# A helical minibinder against a PemK/MazF family toxin

## The starting design

The starting design is a 65-residue helical minibinder that rests its first and third helices against a largely β-stranded surface of its target. That target is a PemK/MazF family toxin of a type II toxin-antitoxin system from the Parcubacteria group, and the sequence used may be a single domain of it.

Target sequence: MIQKACQSNLLKPERNTKNIVILNNMKHFDEWNKEKKNIEERERFVFAHPREIWWCSLGINLGAEVDGKNENFERPVLILKVYNRESMLVVPITSKIKNDVFHYELNVIEETKDRIFNKKIWIKLTQIKVISSKRLLRKVNVVAVLDFENIKTKIRESI

Starting binder sequence: HNPLLDLYDEFAHVVHGGNYTIELLKEFFRRYREIAKGYPPRERRQVLRWMMALLTPEELKEVFQ

The predicted pose of the binder on its target:
Amino acid sequence: MIQKACQSNLLKPERNTKNIVILNNMKHFDEWNKEKKNIEERERFVFAHPREIWWCSLGINLGAEVDGKNENFERPVLILKVYNRESMLVVPITSKIKNDVFHYELNVIEETKDRIFNKKIWIKLTQIKVISSKRLLRKVNVVAVLDFENIKTKIRESI
Amino acid sequence: HNPLLDLYDEFAHVVHGGNYTIELLKEFFRRYREIAKGYPPRERRQVLRWMMALLTPEELKEVFQ
Repeated sequence: MIQKACQSNLLKPERNTKNIVILNNMKHFDEWNKEKKNIEERERFVFAHPREIWWCSLGINLGAEVDGKNENFERPVLILKVYNRESMLVVPITSKIKNDVFHYELNVIEETKDRIFNKKIWIKLTQIKVISSKRLLRKVNVVAVLDFENIKTKIRESI
Repeated sequence: HNPLLDLYDEFAHVVHGGNYTIELLKEFFRRYREIAKGYPPRERRQVLRWMMALLTPEELKEVFQ
């Protein structure tokens, strides 16, 4: 039967017939499918605007496409354009340092209980996606106008 | 229902609509000062930063001079 391994360790096979090693990096498609059904049934209205950063249920996707993280399948996104209350264009955000032409680095202000600080984030310019507003969880920041215009320029230059 | 966030959403809608005056922006910040009194300092600062981020440096100078 299928069995998980925490790291790439193989379980000792019962002579190679029914032991399947599941690596920690296997995508959780079935768990996402359950959450996706919950999201679809949600009756929720949000007011999202361009330049806002939102946590977003991106889910689990294919190959090099961007996935959400943790049990909520979530990742921050920047709202590029709102087509209507239900549909919007976004780009995902990563906190991992990226030094190539496919990412735009900017600072945002973040506040914890005890301090205010600059946090560096990277916009994944090539990962443009149309999403339903049902995927939006909570607003967490707003990008300054100058940075937003630069981001849009970089996106336009790449297509 | 959160009146401070509702104020922000109204402000964002107006600013993204692109048809507003500096006087209208100043009125939003006057309303902000009254509504924010009912909120914890962290939330007040957060919403103020968000409202200010929506404006150009030129608009900020005009609003706060």

On binder helix 1, Tyr8 hydrogen-bonds to target Glu52 and lies against Lys139 and Val142. Binder Asp9 forms a salt bridge with target Lys139, close to the like-charged Glu52, while binder Ala12 and His16 rest on target His49 and Pro50, respectively.

On binder helix 3, Arg42, Arg45 and Arg49 gather around target Glu111. Binder Trp50 covers the target strand from Lys139 to Val142, and binder Ala53 and Leu54 close in on Val142.

All structures and binding changes described here come from a computational model that evaluates predicted interfaces, and none is measured. Each trial mutates the binder and compares the result with the parent sequence, the best design up to that point.

## Helix 3 and the surface around target Glu111

Trial 1 combines R42E and A53G. In comparison to the parent sequence, the binder carrying them shows a large predicted loss of affinity. In the parent, Arg42 hydrogen-bonds to the backbone of target Glu111 and lies against Glu111 and Thr112, while Ala53 touches target Val142 and makes a backbone hydrogen bond with Val145. The variant cannot be placed reliably on the target. Glutamate would bring negative charge toward Glu111, and glycine removes a methyl group and tends to loosen a helix, so either could be responsible.

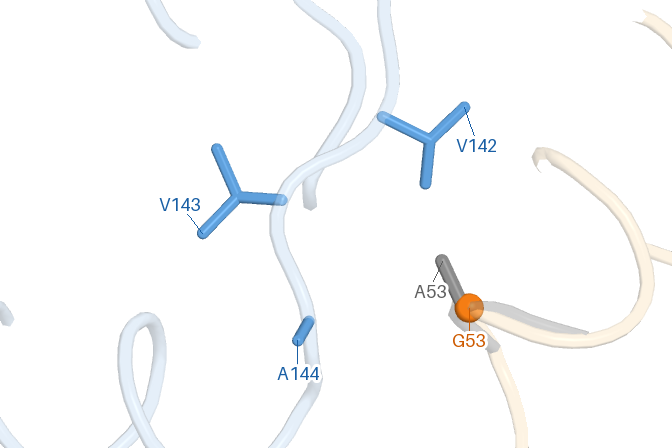
A53G is shown near target Val142, Val143 and Ala144 with the variant laid onto the earlier pose, using gray for the old side chain, orange for the new one and blue for target residues. The close-ups each come from a single predicted structure, whose polar contacts are dashed; only those that persist from model to model count as bonds in the text.

Trial 2 combines H16A and R49Y, and this variant is predicted to be a worse binder than the parent sequence. Its position on the target is uncertain. Alanine is probably too short to replace the His16 ring on target Pro50. Tyrosine might cover target Ile109 as Arg49 does, but it cannot keep the salt bridge to Glu111. This trial does not separate the two effects.

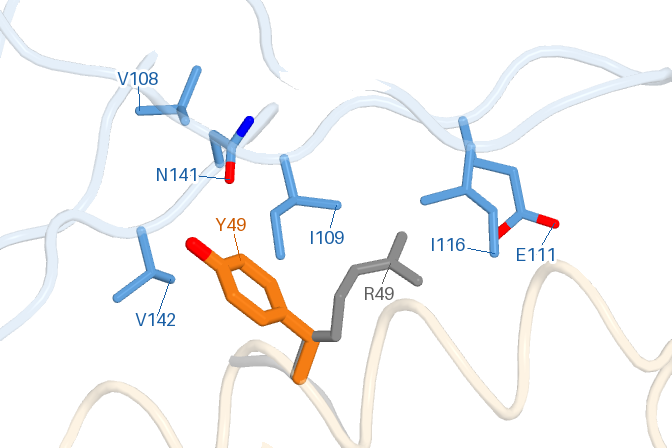
R49Y is shown with nearby target residues, including Ile109, Glu111 and Ile116.

Trial 3 introduces R45K, and modelled affinity decreases relative to the parent sequence. Arg45 forms a salt bridge with target Glu111, whereas Lys45 only grazes Glu111 and Ile116. Binder Arg42 also loses its packing against target Thr112. Since the charge is unchanged, the site appears to favor the longer reach and broad hydrogen-bonding group of arginine.

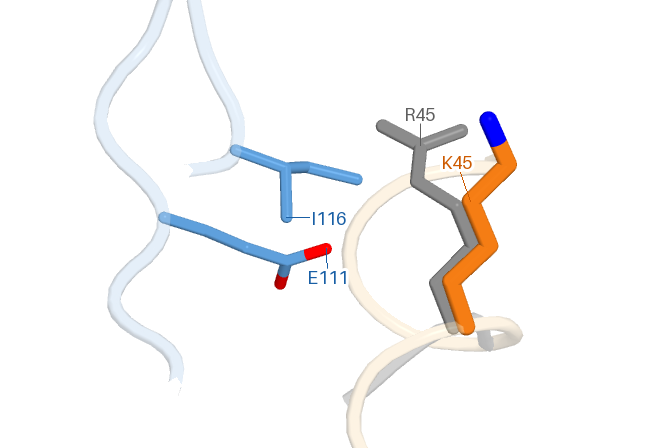
R45K is shown beside target Glu111 and Ile116.

## Helix 1 and the surface from target His49 to Glu52

Trial 4 introduces H13D. Compared with the parent sequence, the binder carrying it shows a predicted gain in affinity. His13 makes only glancing contact with target His49, whereas Asp13 forms a hydrogen bond to it. A carboxylate is a good acceptor for an imidazole NH, and this pairing probably accounts for the gain. H13D is carried forward.

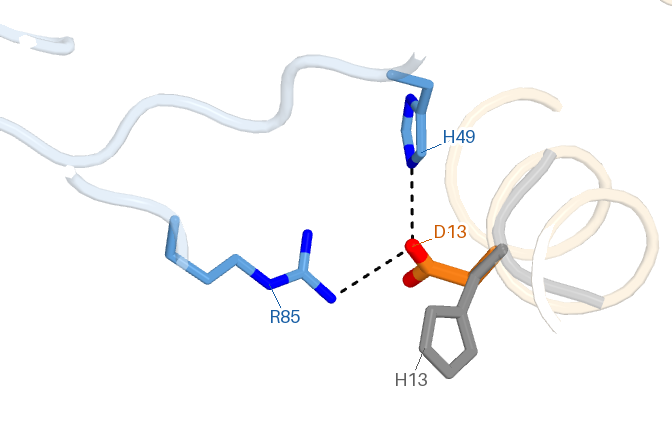
H13D is shown with target His49 and Arg85.

Trial 5 combines H16A and R42D, and the variant is predicted to be a far worse binder than the parent sequence. In this parent, His16 lies against target His49, Pro50 and Arg51 and hydrogen-bonds to the Pro50 backbone, while Arg42 still engages Glu111 and Thr112. No dependable pose emerges for the variant. Alanine gives up the ring and its hydrogen bond, and aspartate puts a short acid near an acidic target residue. Both acidic replacements of Arg42 accompany large predicted losses, though neither is tested alone.

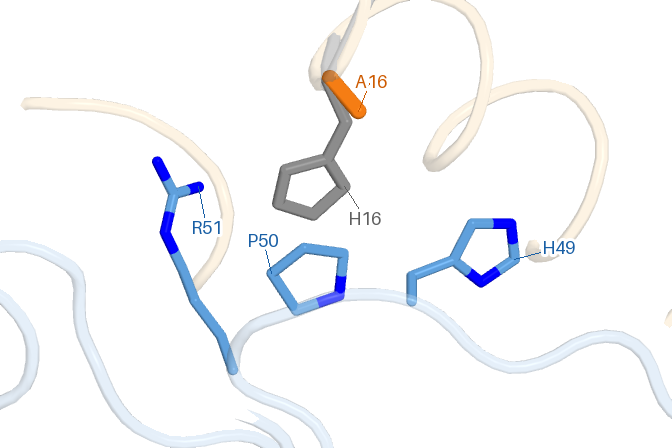
H16A is shown beside target His49, Pro50 and Arg51, with the variant laid onto the earlier pose.

Trial 6 combines Y8D and L55F, and computed affinity falls sharply relative to the parent sequence. Tyr8 hydrogen-bonds to target Glu52 and rests on Glu52, Lys139 and Val142, whereas Leu55, in the loop after helix 3, merely brushes target Val145. The variant has no well-defined placement. Exchanging the ring for an acid next to Glu52 seems the likelier cause, but the added bulk at position 55 may contribute.

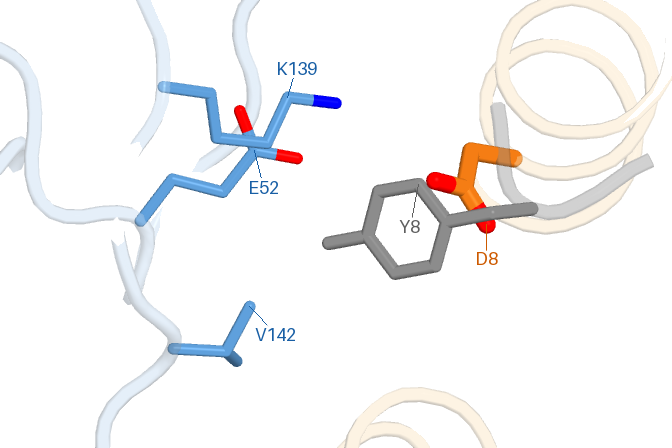
Y8D is shown among target Glu52, Lys139 and Val142, with the variant laid onto the earlier pose.

Trial 7 introduces Y8K. In comparison to the parent sequence, this binder shows a large predicted loss of affinity, and its pose is again unresolved. Lysine could in principle pair with target Glu52, but it lacks a flat packing surface and would sit near the like-charged target Lys139. With both an acid and a base faring poorly here, the site seems to want the shape and neutral hydrogen-bonding group of tyrosine.

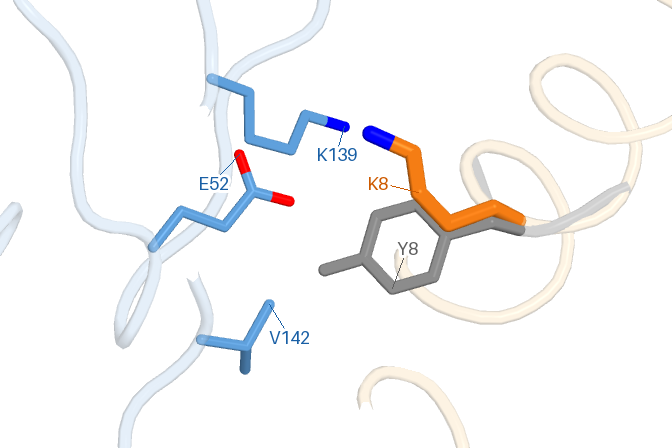
Y8K is shown among target Glu52, Lys139 and Val142, with the variant laid onto the earlier pose.

Trial 8 introduces D9P, and the variant is expected to be a much worse binder than the parent sequence. Asp9 rests on target Phe47 and His49 and pairs with Lys139, while the proline variant cannot be positioned with confidence. Proline has no backbone NH for helical hydrogen bonding, so it probably distorts helix 1 right beside Tyr8. That distortion may matter more than the missing salt bridge.

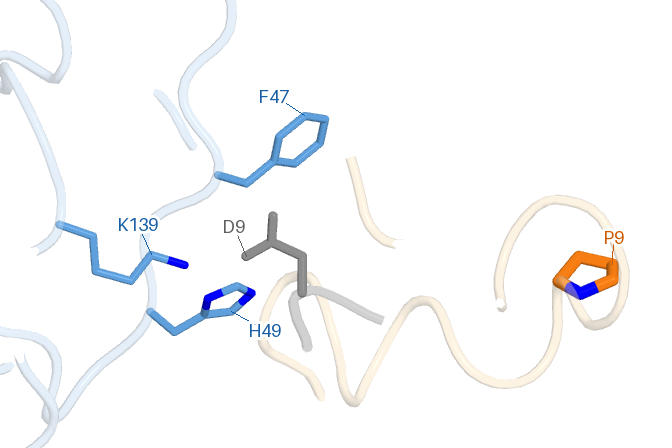
D9P is shown near target Phe47, His49 and Lys139, with the variant laid onto the earlier pose.

## Both helices and the adjoining loop

Trial 9 combines R49M and A53R, and predicted affinity decreases greatly relative to the parent sequence. Met49 keeps the packing of Arg49 on target Ile109 but loses the salt bridge to Glu111. Arg53 stays against target Val142, as alanine does, and adds hydrogen bonds to Asn141 and the Val142 backbone. These new bonds evidently do not rescue the variant. The lost charge pair may be the cause, as may the cost of fitting a long, charged side chain into an alanine's place.

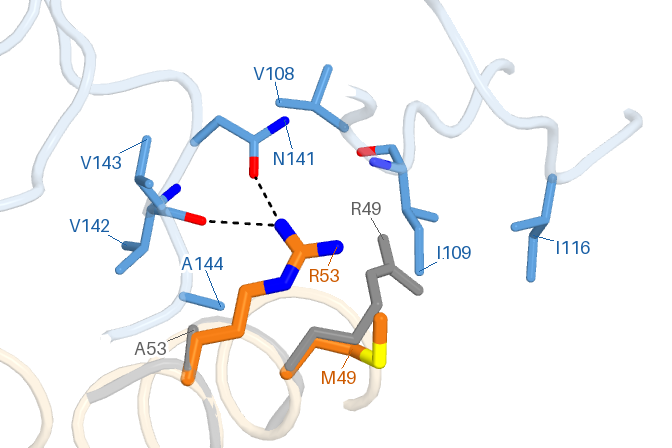
A53R and R49M are shown with nearby target residues, including Ile109, Asn141 and Val142.

Trial 10 combines D13G and L55K. Compared with the parent sequence, the binder carrying them shows a modelled loss of affinity. Gly13 hardly reaches target His49, so the Asp13 hydrogen bond is gone, while Lys55 skims target Val145 much as leucine does. The contacts point to position 13, in keeping with trial 4, although L55K is not tested separately.

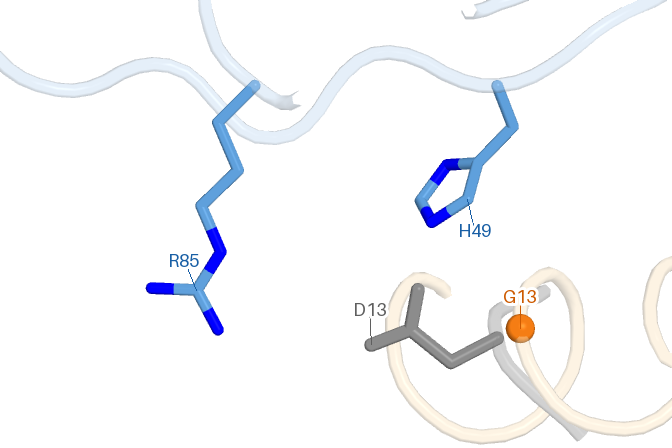
D13G is shown with target His49 and Arg85.

Trial 11 combines Y8F and W50M, and the variant is predicted to be a far worse binder than the parent sequence. It yields no trustworthy pose. Phenylalanine keeps the Tyr8 ring but lacks the hydroxyl that can bond to target Glu52. Methionine is narrower and more flexible than Trp50, whose indole spans target Lys139, Val140, Asn141 and Val142. Both mutations conserve hydrophobicity, which appears insufficient at one or both sites.

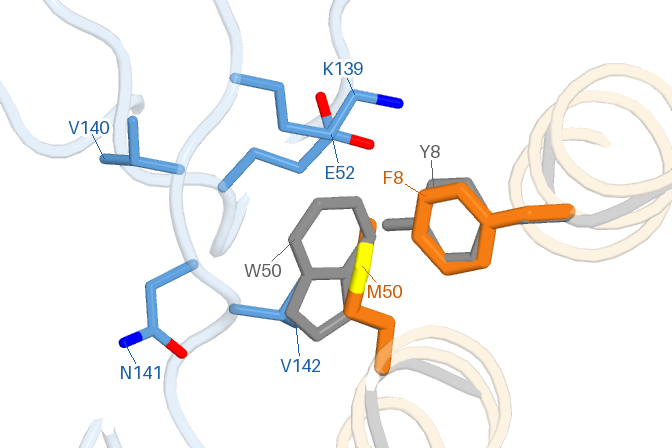
W50M and Y8F are shown with target Glu52 and Lys139 through Val142, with the variant laid onto the earlier pose.

Trial 12 combines D9N and G17S, and computed affinity increases relative to the parent sequence. Asn9 keeps the packing of Asp9 on target Phe47 and His49, giving up both the salt bridge to Lys139 and the like-charge approach to Glu52. Relief of that repulsion may outweigh the lost pair. Neither glycine nor serine at position 17 holds a lasting target contact, but serine could steady helix 1, so the credit cannot be assigned. Both mutations are carried forward.

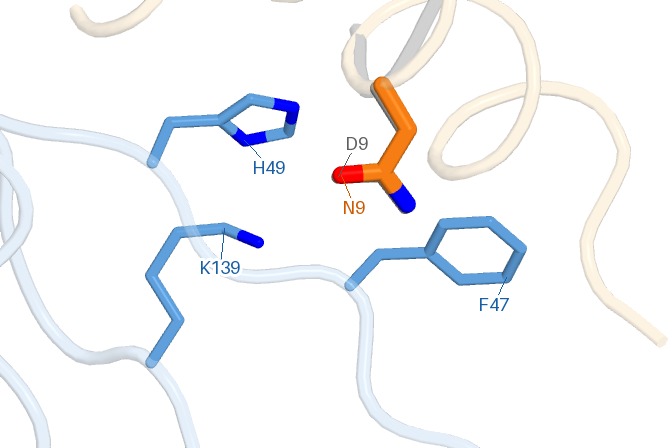
D9N is shown with target Phe47, His49 and Lys139.

Trial 13 combines D13Y and T56V. In comparison to the parent sequence, this binder shows a predicted loss of affinity. Tyr13 loses the hydrogen bond to target His49 and makes only slight contact with it. In the loop, Val56 packs against target Val145, which Thr56 only grazes. Any benefit from that nonpolar contact seems too small to offset the lost bond, though the mutations are not isolated.

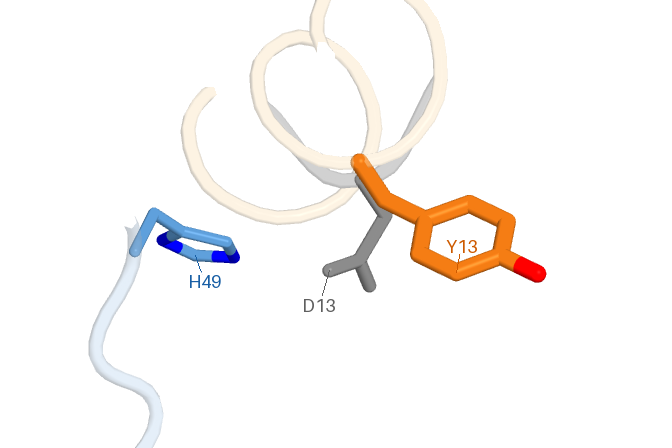
D13Y is shown beside target His49.

## The surfaces near target Arg51 and Ile109

Trial 14 combines L5Y and V15Y, and the variant is predicted to be a better binder than the parent sequence. Position 5 has no persistent target contact as either residue, and Tyr15, like Val15, only brushes target Arg51. Elsewhere, the backbone of binder Ala53 gains a hydrogen bond to Arg51. The mutated residues' own contacts do not explain the gain, which may reflect a small change in how the binder sits. Both mutations are carried forward.

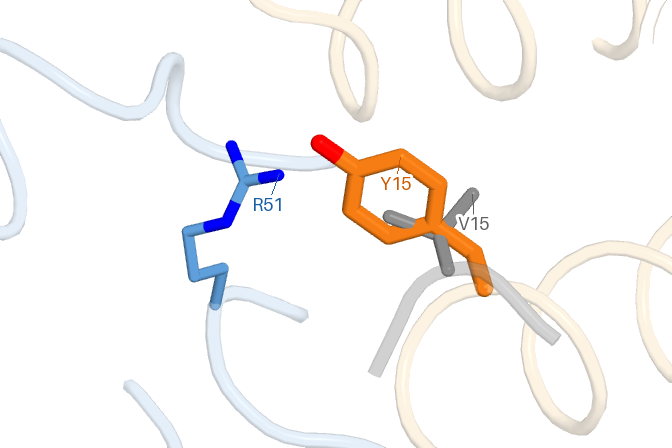
V15Y is shown beside target Arg51.

Trial 15 introduces Y15F, and modelled affinity decreases relative to the parent sequence. Both rings make only marginal contact with target Arg51. The tyrosine hydroxyl is the sole difference and so appears to matter, but the contacts do not reveal why.

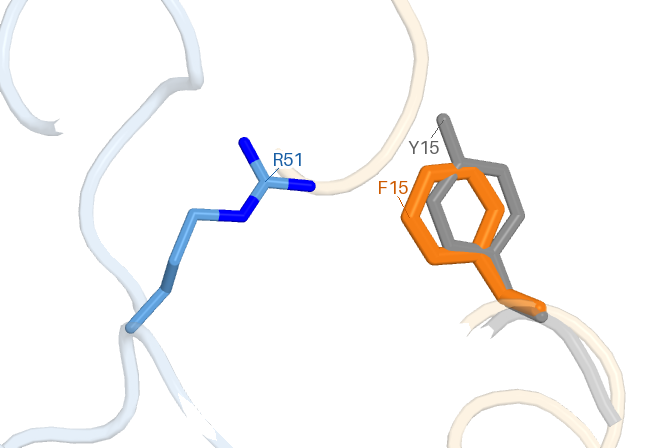
Y15F is shown beside target Arg51.

Trial 16 introduces R49Y on its own. Compared with the parent sequence, the binder carrying it shows a predicted loss of affinity. Tyr49 preserves the packing on target Ile109 but cannot form the salt bridge to Glu111. Together with trials 2 and 9, this suggests that position 49 needs its positive charge as well as its packing surface.

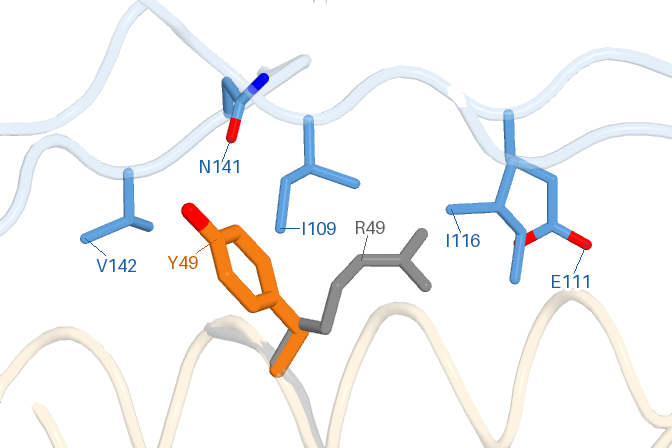
R49Y is shown with nearby target residues, including Ile109, Glu111 and Ile116.

## The final design

The best design overall is the variant from trial 14, which carries L5Y, D9N, H13D, V15Y and G17S. It is predicted to bind far better than the starting design, and its interface is modelled with confidence. All the mutations lie in helix 1. In the final model, binder Asn9 hydrogen-bonds to target Lys139, and the backbones of binder Ala53 and Leu54 hydrogen-bond to target Arg51.

Final binder sequence: HNPLYDLYNEFADVYHSGNYTIELLKEFFRRYREIAKGYPPRERRQVLRWMMALLTPEELKEVFQ

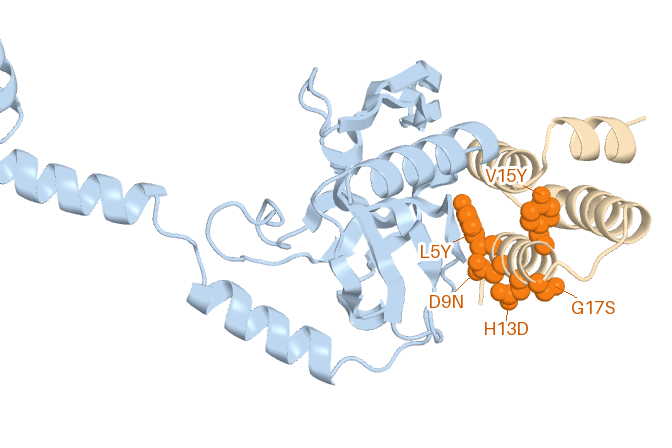
The final complex is shown with the target in pale blue, the binder in pale orange and the side chains that differ from the start as orange spheres.

## What the target wants from a binder

On binder helix 1, the predictions favor tyrosine at position 8 against target Glu52 and Lys139, and a short hydrogen-bond acceptor, aspartate, at position 13 facing target His49. Neutral asparagine appears to suit position 9, between the opposite charges of target Glu52 and Lys139. Tyrosine is preferred to phenylalanine at position 15.

On helix 3, the predictions favor arginines around target Glu111, most clearly at positions 45 and 49. They also support keeping Arg42, Trp50 on the target strand ending at Val142, the compact Ala53 and, on helix 1, His16 over target Pro50, although these residues are only changed in paired mutations.

The predictions disfavor charged residues at position 8, proline at position 9, acids at position 42, lysine at position 45, and replacements at positions 13 and 49 that give up the polar contact with the target.